# A nanobody against a bacterial RNA pseudouridylate synthase

The surface this nanobody covers on a bacterial RNA pseudouridylate synthase is made mostly of loops and strands. A patch of hydrophobic side chains lies among charged ones, with an acidic loop on one flank and the end of the chain also within reach. All structures and binding effects described here come from computation, and none has been measured.

Target sequence: MAYDKAYKVLAKQEGISNSKAKELIDKGLVRAQGKKVLIARGEIDINTKFSVKDVADVKVIFQDNDILAVNKPAFLTSDEIAKKYPKAIMLNRLDKETSGVMLFAKNEEFQKKAIKEFKSNNVYKEYVAIVDGKVIDEIEIDKPILTTKDRGQAKSKVDKKGKPAKTTVYPMFVEGNKSKVRVVIDTGRTHQIRVHLNYIGLPIIGDTIYGKPVANINRVLLHSKRTKIFDYDFEAVEPREFKVYDFN

Starting nanobody: EVQLVESGGGLVEAGGSLRLSCVASGLTSNIKVMAWFRQVPGQEREFVSHINRRDGYTYYADSVKGRFTISRDNAKNAMYLQMNELKPDDTAVYYCAAKEYYKSKGRGGDVKSFWGQGTQVTVSS

Predicted complex (target, then binder):
């Protein structure tokens, strides 16, 4: 059997550059024989058949002379989204693994006003998540989050030395030992919802870092559903992965 | 005893509108959500929309978002579904549901659903 680096075999199979193939593997978007390919430089049989997860296109929710709102797909970083709109100025960030409403200012005057609204906690931010556990009541999580960087990657935890963070969870659906919940935040700390939900024993399904990994669920089931700022009210359509469980 | 009575179904041409009503009795404070579901014979019941009784928060299935509006009248213990831009795919029996949230022994809580008898909506092409 002949072997080569996984990213090289992938690049040949997909007709893409070696750099792009390595990026896909590093982002966790590539599987072989049902298993995620974790190491781009790992040796693999040259006849290996890969499946590559398609990343959904970025959809524009709304735009006018001042604001651009998009529905960010999972597995694109906020910076990658920003590159698609070089004349616009990013107003907020979502985790790579999180999908949903992402906002840009189309001029500096609006940017300054919008930043003030974010700093003054005048932006309504609502998410939907699927968690492991039954949520029947409102739950308020008011715990500081400490974020550190390790090898260029941010990592967060609940810690007294962290910055203030508050997450409110509202019941929506319960089926078996799973719930679909509305989550409202007034702070936007790194990984806040994922860390807070895990802290209270309601780990997000598909979150391999802070939550509960599940076979055949290849993303964190967390979506920025609705954002209100000024007189705007933006809503992002939920990705199809949120239909993996039938809620009644 | 929770009782739910739907009304307002009927036959309508595509593009038309209907308004469904659900009148409830016996609602307790633990009934936190009122909902509409629909069912086509031979298929599983499909979520349409719900409304939170405390704060009026609404949530819609993607297939009806922008066309359907759920609303309530707490004084009459009534819930409504305004259905605009109806499509043949909206043809179904529509059910009103009340969702009781309660604590149970063991791990967490539970949800009990109460259902009405259903009202037929038929959308002709």
């Amino acid at each position: 059997m002949a072997y080569d680096k996984a990213y090289k075999v992938l690049a040949k199979q997909e007709g893409i550059s070696n750099s792009k193939a390595k990026e896909l593997i590093d982002k966790g978007l590539v599987r072989a024989q049902g298993k995620k390919v974790l190491i781009a430089r790992g040796e693999i049989d040259i006849n290996t058949k890969f499946s590559v997860k398609d990343v959904a296109d970025v959809k524009v929710i709304f735009q006018d002379n001042d604001i651009l709102a998009v529905n960010k797909p999972a597995f694109l970083t906020s910076d990658e989204i920003a590159k698609k709109y070089p004349k616009a100025i990013m107003l907020n960030r979502l985790d790579k693994e999180t999908s949903g409403v992402m906002l840009f200012a189309k001029n500096e005057e609006f940017q300054k006003k919008a930043i003030k609204e974010f700093k003054s906690n005048n932006v309504y931010k609502e998410y939907v998540a699927i968690v492991d556990g039954k949520v029947i009541d409102e739950i308020e999580i008011d715990k500081p989050i400490l974020t550190t960087k390790d090898r260029g990657q941010a990592k967060s935890k609940v810690d007294k030395k962290g910055k203030p963070a508050k997450t409110t969870v509202y019941p929506m659906f319960v089926e078996g030992n799973k719930s679909k919940v509305r989550v409202v935040i007034d702070t936007g700390r790194t990984h806040q919802i994922r860390v807070h939900l895990n802290y209270i024993g309601l780990p997000i399904i598909g979150d391999t870092i802070y939550g509960k990994p599940v076979a055949n669920i290849n993303r964190v089931l967390l979506h920025s559903k609705r954002t209100k700022i000024f007189d705007y009210d933006f809503e992002a359509v939920e990705p199809r992965e949120f239909k993996v469980y039938d809620f009644n | 005893e929770v009782q739910l009575v739907e009304s307002g179904g009927g036959l309508v041409e595509a593009g038309g509108s209907l308004r469904l009503s659900c009148v409830a009795s016996g609602l307790t404070s633990n009934i936190k959500v009122m909902a509409w579901f629909r069912q086509v014979p031979g298929q599983e019941r499909e979520f349409v929309s719900h409304i939170n009784r405390r704060d009026g928060y609404t949530y819609y299935a993607d297939s009806v978002k922008g066309r359907f509006t759920i609303s309530r009248d707490n004084a009459k213990n009534a819930m409504y579904l305004q259905m605009n831009e109806l499509k043949p795919d909206d043809t179904a029996v529509y059910y009103c549901a009340a969702k009781e949230y309660y604590k149970s022994k063991g791990r967490g809580g539970d949800v009990k659903s109460f259902w009405g008898q259903g009202t037929q909506v038929t959308v002709s092409s």

Residues are numbered sequentially along each chain, without an antibody numbering scheme. Each candidate is built from, and compared with, the current lead, which at first is the starting nanobody.

## The hydrophobic patch and its neighbours

The first candidate combines Tyr59→Thr in CDR2 with Tyr101→Leu in CDR3, and is predicted to weaken binding sharply. In the lead, the nanobody's Tyr59 lies against the target's Met172, Phe173 and Glu238, and hydrogen-bonds to Lys180 and Glu238. Tyr101 rests on the target's Ile136 and hydrogen-bonds to the backbone of Met172. The candidate has no reliable docked position, so its contacts cannot be read. Losing both rings probably leaves the patch poorly covered.

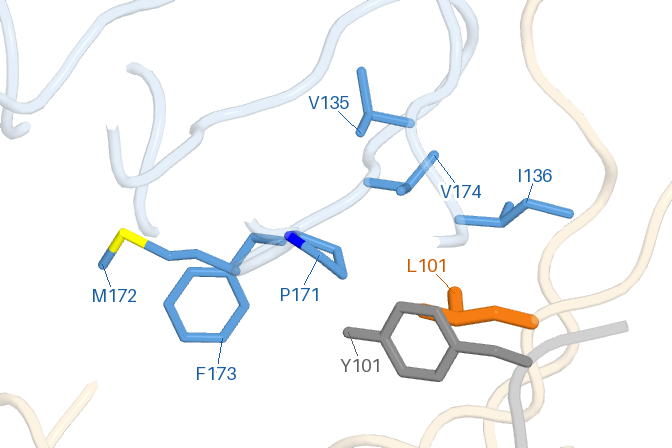
Tyr101→Leu near the target's Ile136, Pro171 and Met172, with the old side chain in gray, the new one in orange and target residues in blue. In every panel, a dashed line is a polar contact in that particular model; only those that persist from model to model count as bonds in the text.

Asp55→Asn with Tyr59→Asp, both in CDR2, is expected to hurt badly. The lead's Asp55 forms a salt bridge with the target's Arg182, which neutral asparagine cannot keep. Aspartate at 59 would put a negative charge near the target's Glu238 while removing the ring. Either change could explain why the complex no longer takes a clear shape.

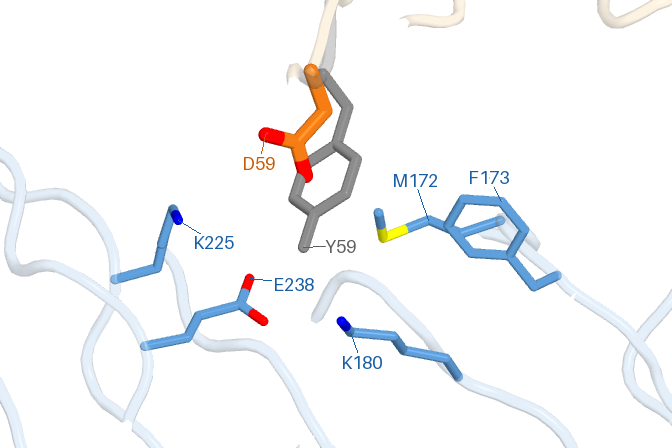
Tyr59→Asp, overlaid on the lead's pose, near the target's Met172, Phe173, Lys180 and Glu238.

Within CDR3, Lys99→Pro and Tyr101→Leu together are predicted to weaken binding greatly, leaving the nanobody's placement uncertain. The lead's Lys99 hydrogen-bonds to the backbone of the target's last residue, Asn248. Proline cannot donate that bond and may reshape the loop. Leu101 has again come with a second mutation, so its own cost is unknown.

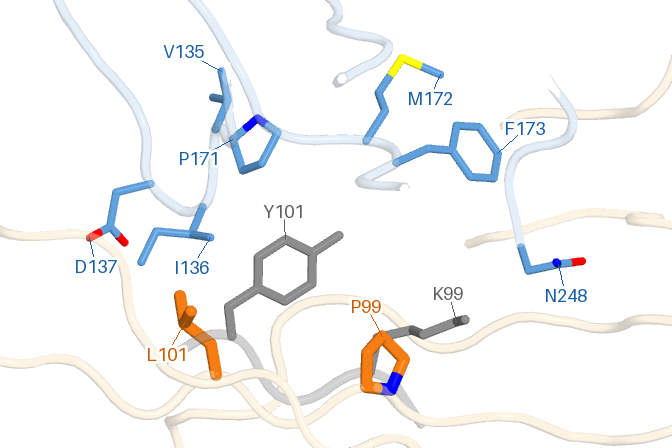
Lys99→Pro and Tyr101→Leu, overlaid on the lead's pose, with the target's Ile136, Met172 and Asn248.

## The strands bearing Glu126 and Arg182

Next come Tyr57→Val in CDR2 and Asp110→Asn in CDR3, a pair expected to hurt severely. The lead's Tyr57 lies against the target's Glu126 and Arg182 and hydrogen-bonds to Glu126, while Asp110 only grazes Lys134 and Ile136. No dependable complex emerges. Short, nonpolar valine is the likelier culprit, since it offers neither a broad face nor a hydroxyl.

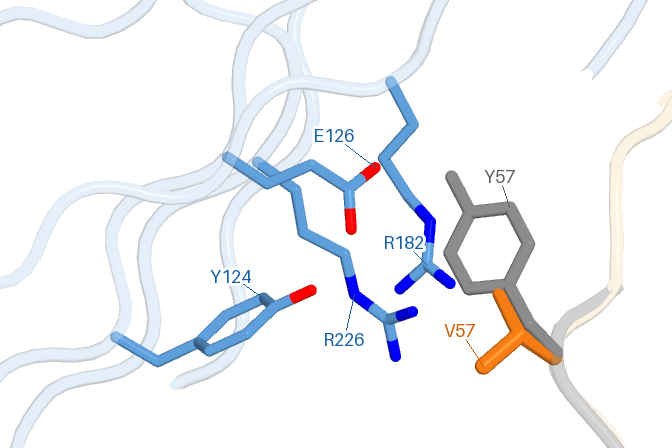
Tyr57→Val, overlaid on the lead's pose, beside the target's Glu126 and Arg182.

At the same positions, Tyr57→Asn with Asp110→Ser is also predicted to weaken binding by a large margin, with no clear docking. Asparagine can form hydrogen bonds but lacks tyrosine's reach and ring, which suggests that polarity alone is not enough. Both candidates also remove the charge at 110, however, so that loss may contribute. The starting nanobody remains the lead.

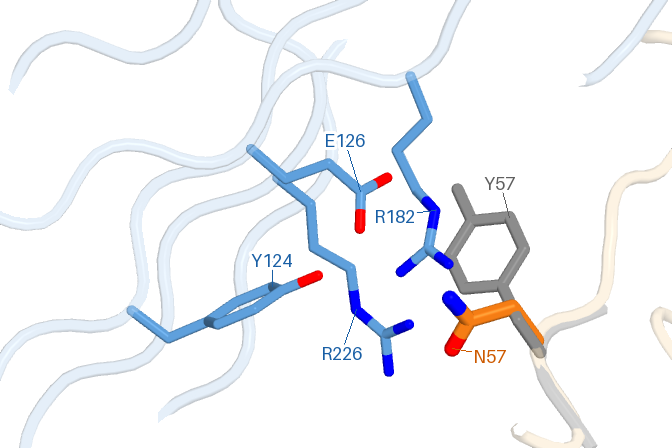
Tyr57→Asn, overlaid on the lead's pose, beside the target's Glu126 and Arg182.

## The acidic loop and the basic residues across the site

Lys32→Arg in CDR1, together with Tyr102→Leu in CDR3, is predicted to strengthen binding. Lys32 formed a salt bridge with the target's Asp137. Arginine keeps it, adds one to Glu138 and hydrogen-bonds to the backbone of Ile136, as suits its broad charged head. The nanobody's Arg54 also gains a salt bridge to Asp137. Position 102 only brushes the target's Ile136 with either side chain. The new contacts point toward arginine, though the two effects cannot be separated. Both mutations enter the current lead.

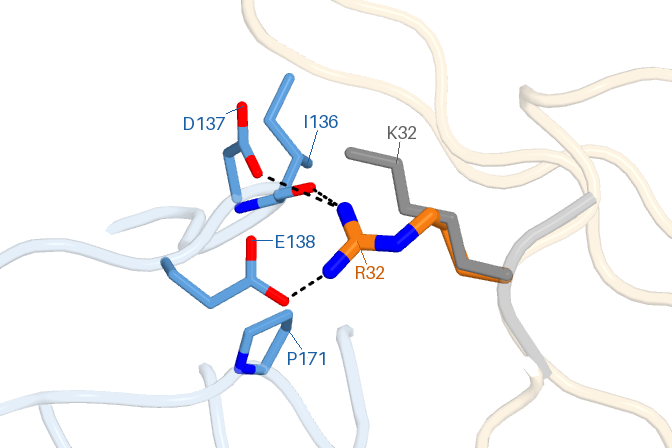
Lys32→Arg beside the target's Ile136, Asp137 and Glu138.

Back in CDR2, Asp55→Gly with Tyr59→Val is expected to hurt heavily, and the binding position becomes unclear. Glycine gives up the salt bridge to the target's Arg182. Valine is hydrophobic, but cannot make tyrosine's hydrogen bonds to Lys180 and Glu238. As before, either position could be responsible.

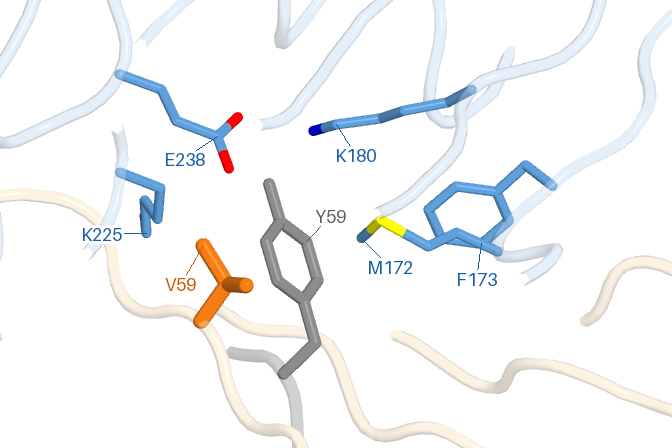
Tyr59→Val near the target's Met172, Phe173, Lys180 and Glu238.

Arg32→Gly, a single mutation in CDR1, is predicted to weaken binding drastically. It removes the side chain that engaged the target's Asp137, Glu138 and Ile136 backbone, and no trustworthy docking remains. Here the loss belongs to one position. The acidic loop seems to need a positive partner, although glycine may also loosen CDR1.

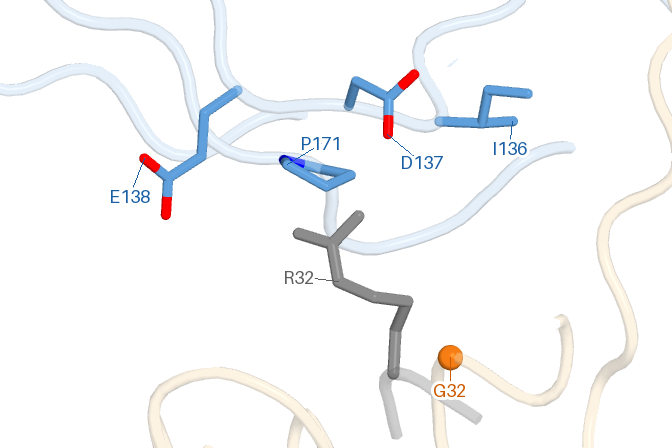
Arg32→Gly beside the target's Ile136, Asp137 and Glu138.

## Around Ile136, Pro171 and Phe173

Arg32→Lys in CDR1 plus Tyr101→Phe in CDR3 is expected to help. The restored lysine holds the target's Asp137 and the Ile136 backbone, but the bridge to Glu138 goes, as does Arg54's bridge to Asp137. Phe101 gives up tyrosine's hydrogen bond to the Met172 backbone, keeps its contacts with the target's Ile136 and Pro171, and adds Val174. A gain despite these polar losses suggests that a purely hydrophobic ring suits the spot, though neither mutation is tested alone. This candidate becomes the current lead.

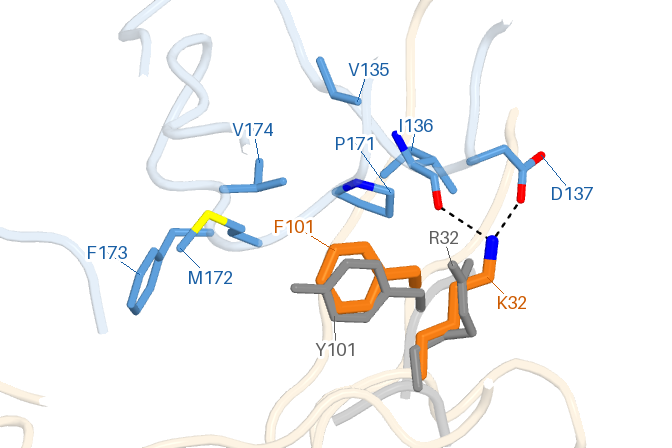
Arg32→Lys and Tyr101→Phe with the target's Ile136, Asp137, Pro171 and Val174.

For Tyr59→Phe in CDR2 with Leu102→Ser in CDR3, the prediction is much weaker binding, without a settled orientation. Phenylalanine keeps the ring but lacks the hydroxyl that reached the target's Lys180 and Glu238. Since Leu102 hardly meets Ile136, that hydroxyl is the more obvious suspect, but serine could also disturb CDR3.

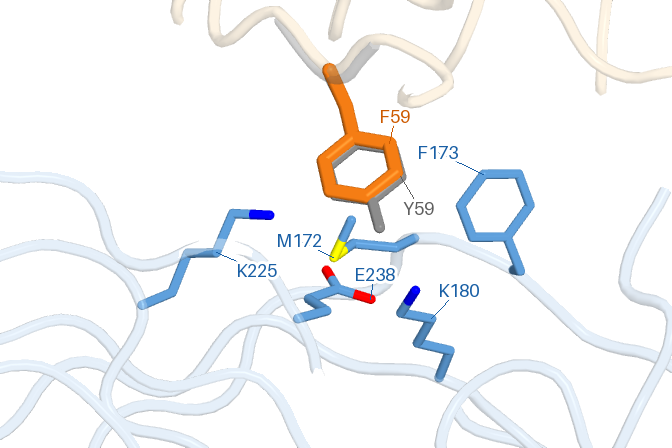
Tyr59→Phe near the target's Met172, Phe173, Lys180 and Glu238.

Pairing Tyr59→Arg in CDR2 with Phe101→Leu in CDR3 is expected to hurt a great deal. Arginine might pair with the target's Glu238, but it would also bring positive charge near Lys180. Leucine offers less surface to Ile136, Pro171 and Val174 than the ring did. With no credible complex to inspect, both explanations remain tentative.

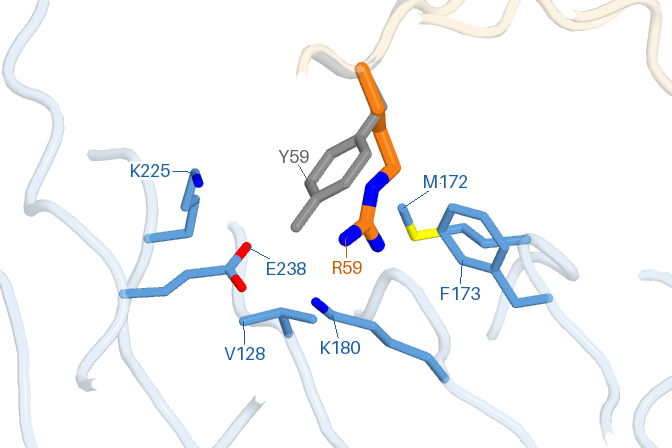
Tyr59→Arg, overlaid on the lead's pose, near the target's Phe173, Lys180 and Glu238.

His50→Leu, alone in CDR2, is predicted to strengthen binding. Histidine touched the target's Met172 and Phe173, whereas leucine touches only Phe173, and Tyr59 no longer lies against Glu238, though their hydrogen bond survives. The framework meanwhile gains contacts with the target's tail: Phe37 with Phe247, Phe47 with Asp246, and Trp115 with Asn248. A nonpolar side chain may sit more comfortably against Phe173 and let the framework settle closer. Leu50 joins the current lead.

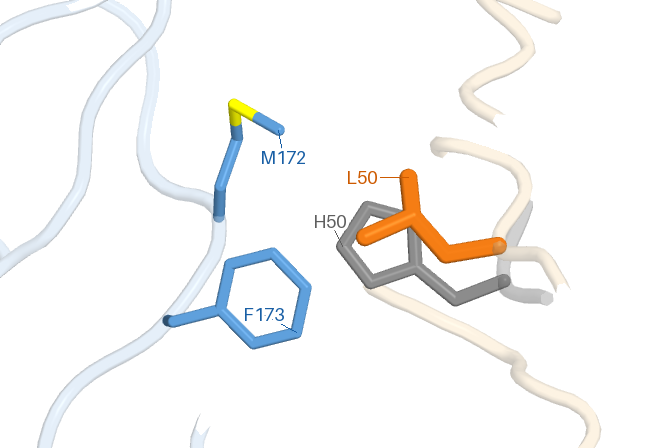
His50→Leu beside the target's Met172 and Phe173.

In CDR3, Phe101→Met with Leu102→Val is predicted to weaken binding. The lead's Phe101 touches the target's Ile136 and Pro171, but methionine keeps only Ile136, which Val102 merely skims, as leucine did. Tyr59 again lies against Glu238. Lost are Lys32's hydrogen bond to the Ile136 backbone, the salt bridge from the nanobody's Lys103 to Asp137, and Trp115's contact with Asn248. A flexible chain may brace this region less well than a ring, though valine could share the blame.

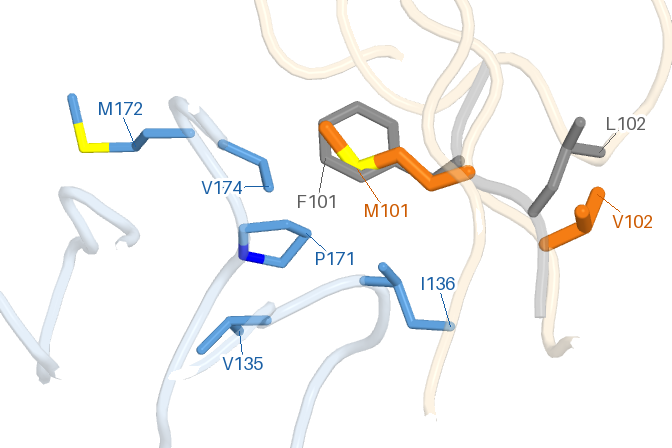
Phe101→Met and Leu102→Val near the target's Ile136, Pro171 and Val174.

Leu50→Ile in CDR2 with Leu102→Ile in CDR3 is expected to hurt. Ile50 keeps the target's Phe173 and adds Met172, Tyr59 lies against Glu238 once more, and Ile102 remains marginal at Ile136. These contacts do not explain the decline. Isoleucine's branching close to the backbone might fit less well at either position.

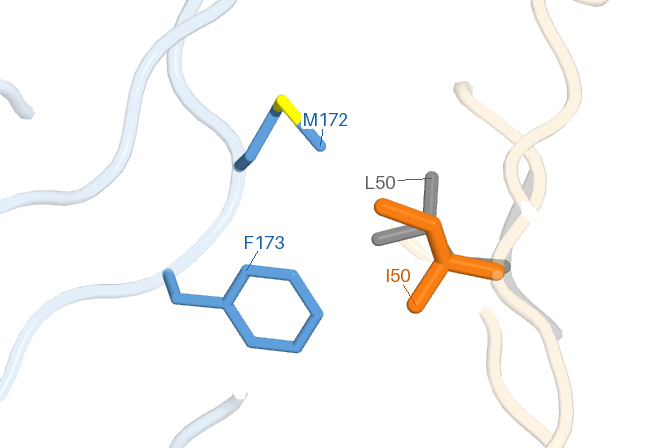
Leu50→Ile beside the target's Met172 and Phe173.

## The whole interface

The best design overall is the lead obtained with His50→Leu. It also carries Tyr101→Phe and Tyr102→Leu, with position 32 back at lysine. It is predicted to bind far better than the starting nanobody, and its interface is modelled with confidence.

Final nanobody: EVQLVESGGGLVEAGGSLRLSCVASGLTSNIKVMAWFRQVPGQEREFVSLINRRDGYTYYADSVKGRFTISRDNAKNAMYLQMNELKPDDTAVYYCAAKEFLKSKGRGGDVKSFWGQGTQVTVSS

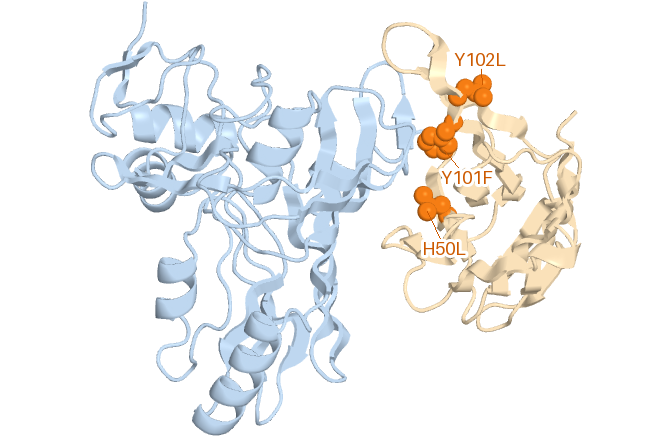
The whole final complex, with the target in pale blue, the nanobody in pale orange and side chains that differ from the start as orange spheres.

On the target's hydrophobic patch, the predictions favor leucine at nanobody position 50 against Phe173, and an aromatic ring at 101, phenylalanine in the best design, against Ile136 and Pro171. They favor keeping tyrosine at 59, where it covers Met172 and Phe173 while bonding to Lys180 and Glu238, and at 57, against Glu126 and Arg182. Around these, the favored design matches charges: lysine or arginine at 32 faces the target's Asp137, Arg54 faces Glu138, and Asp55 faces Arg182. Framework aromatics at 37, 47 and 115 meet the target's tail, while Leu102 has little direct contact.

The clearest thing to avoid is stripping the positive side chain from position 32. The predictions also disfavor candidates that replace Tyr57 or Tyr59, neutralize Asp55, remove the ring at 101 or put proline at 99, although each of those changes was only seen alongside another.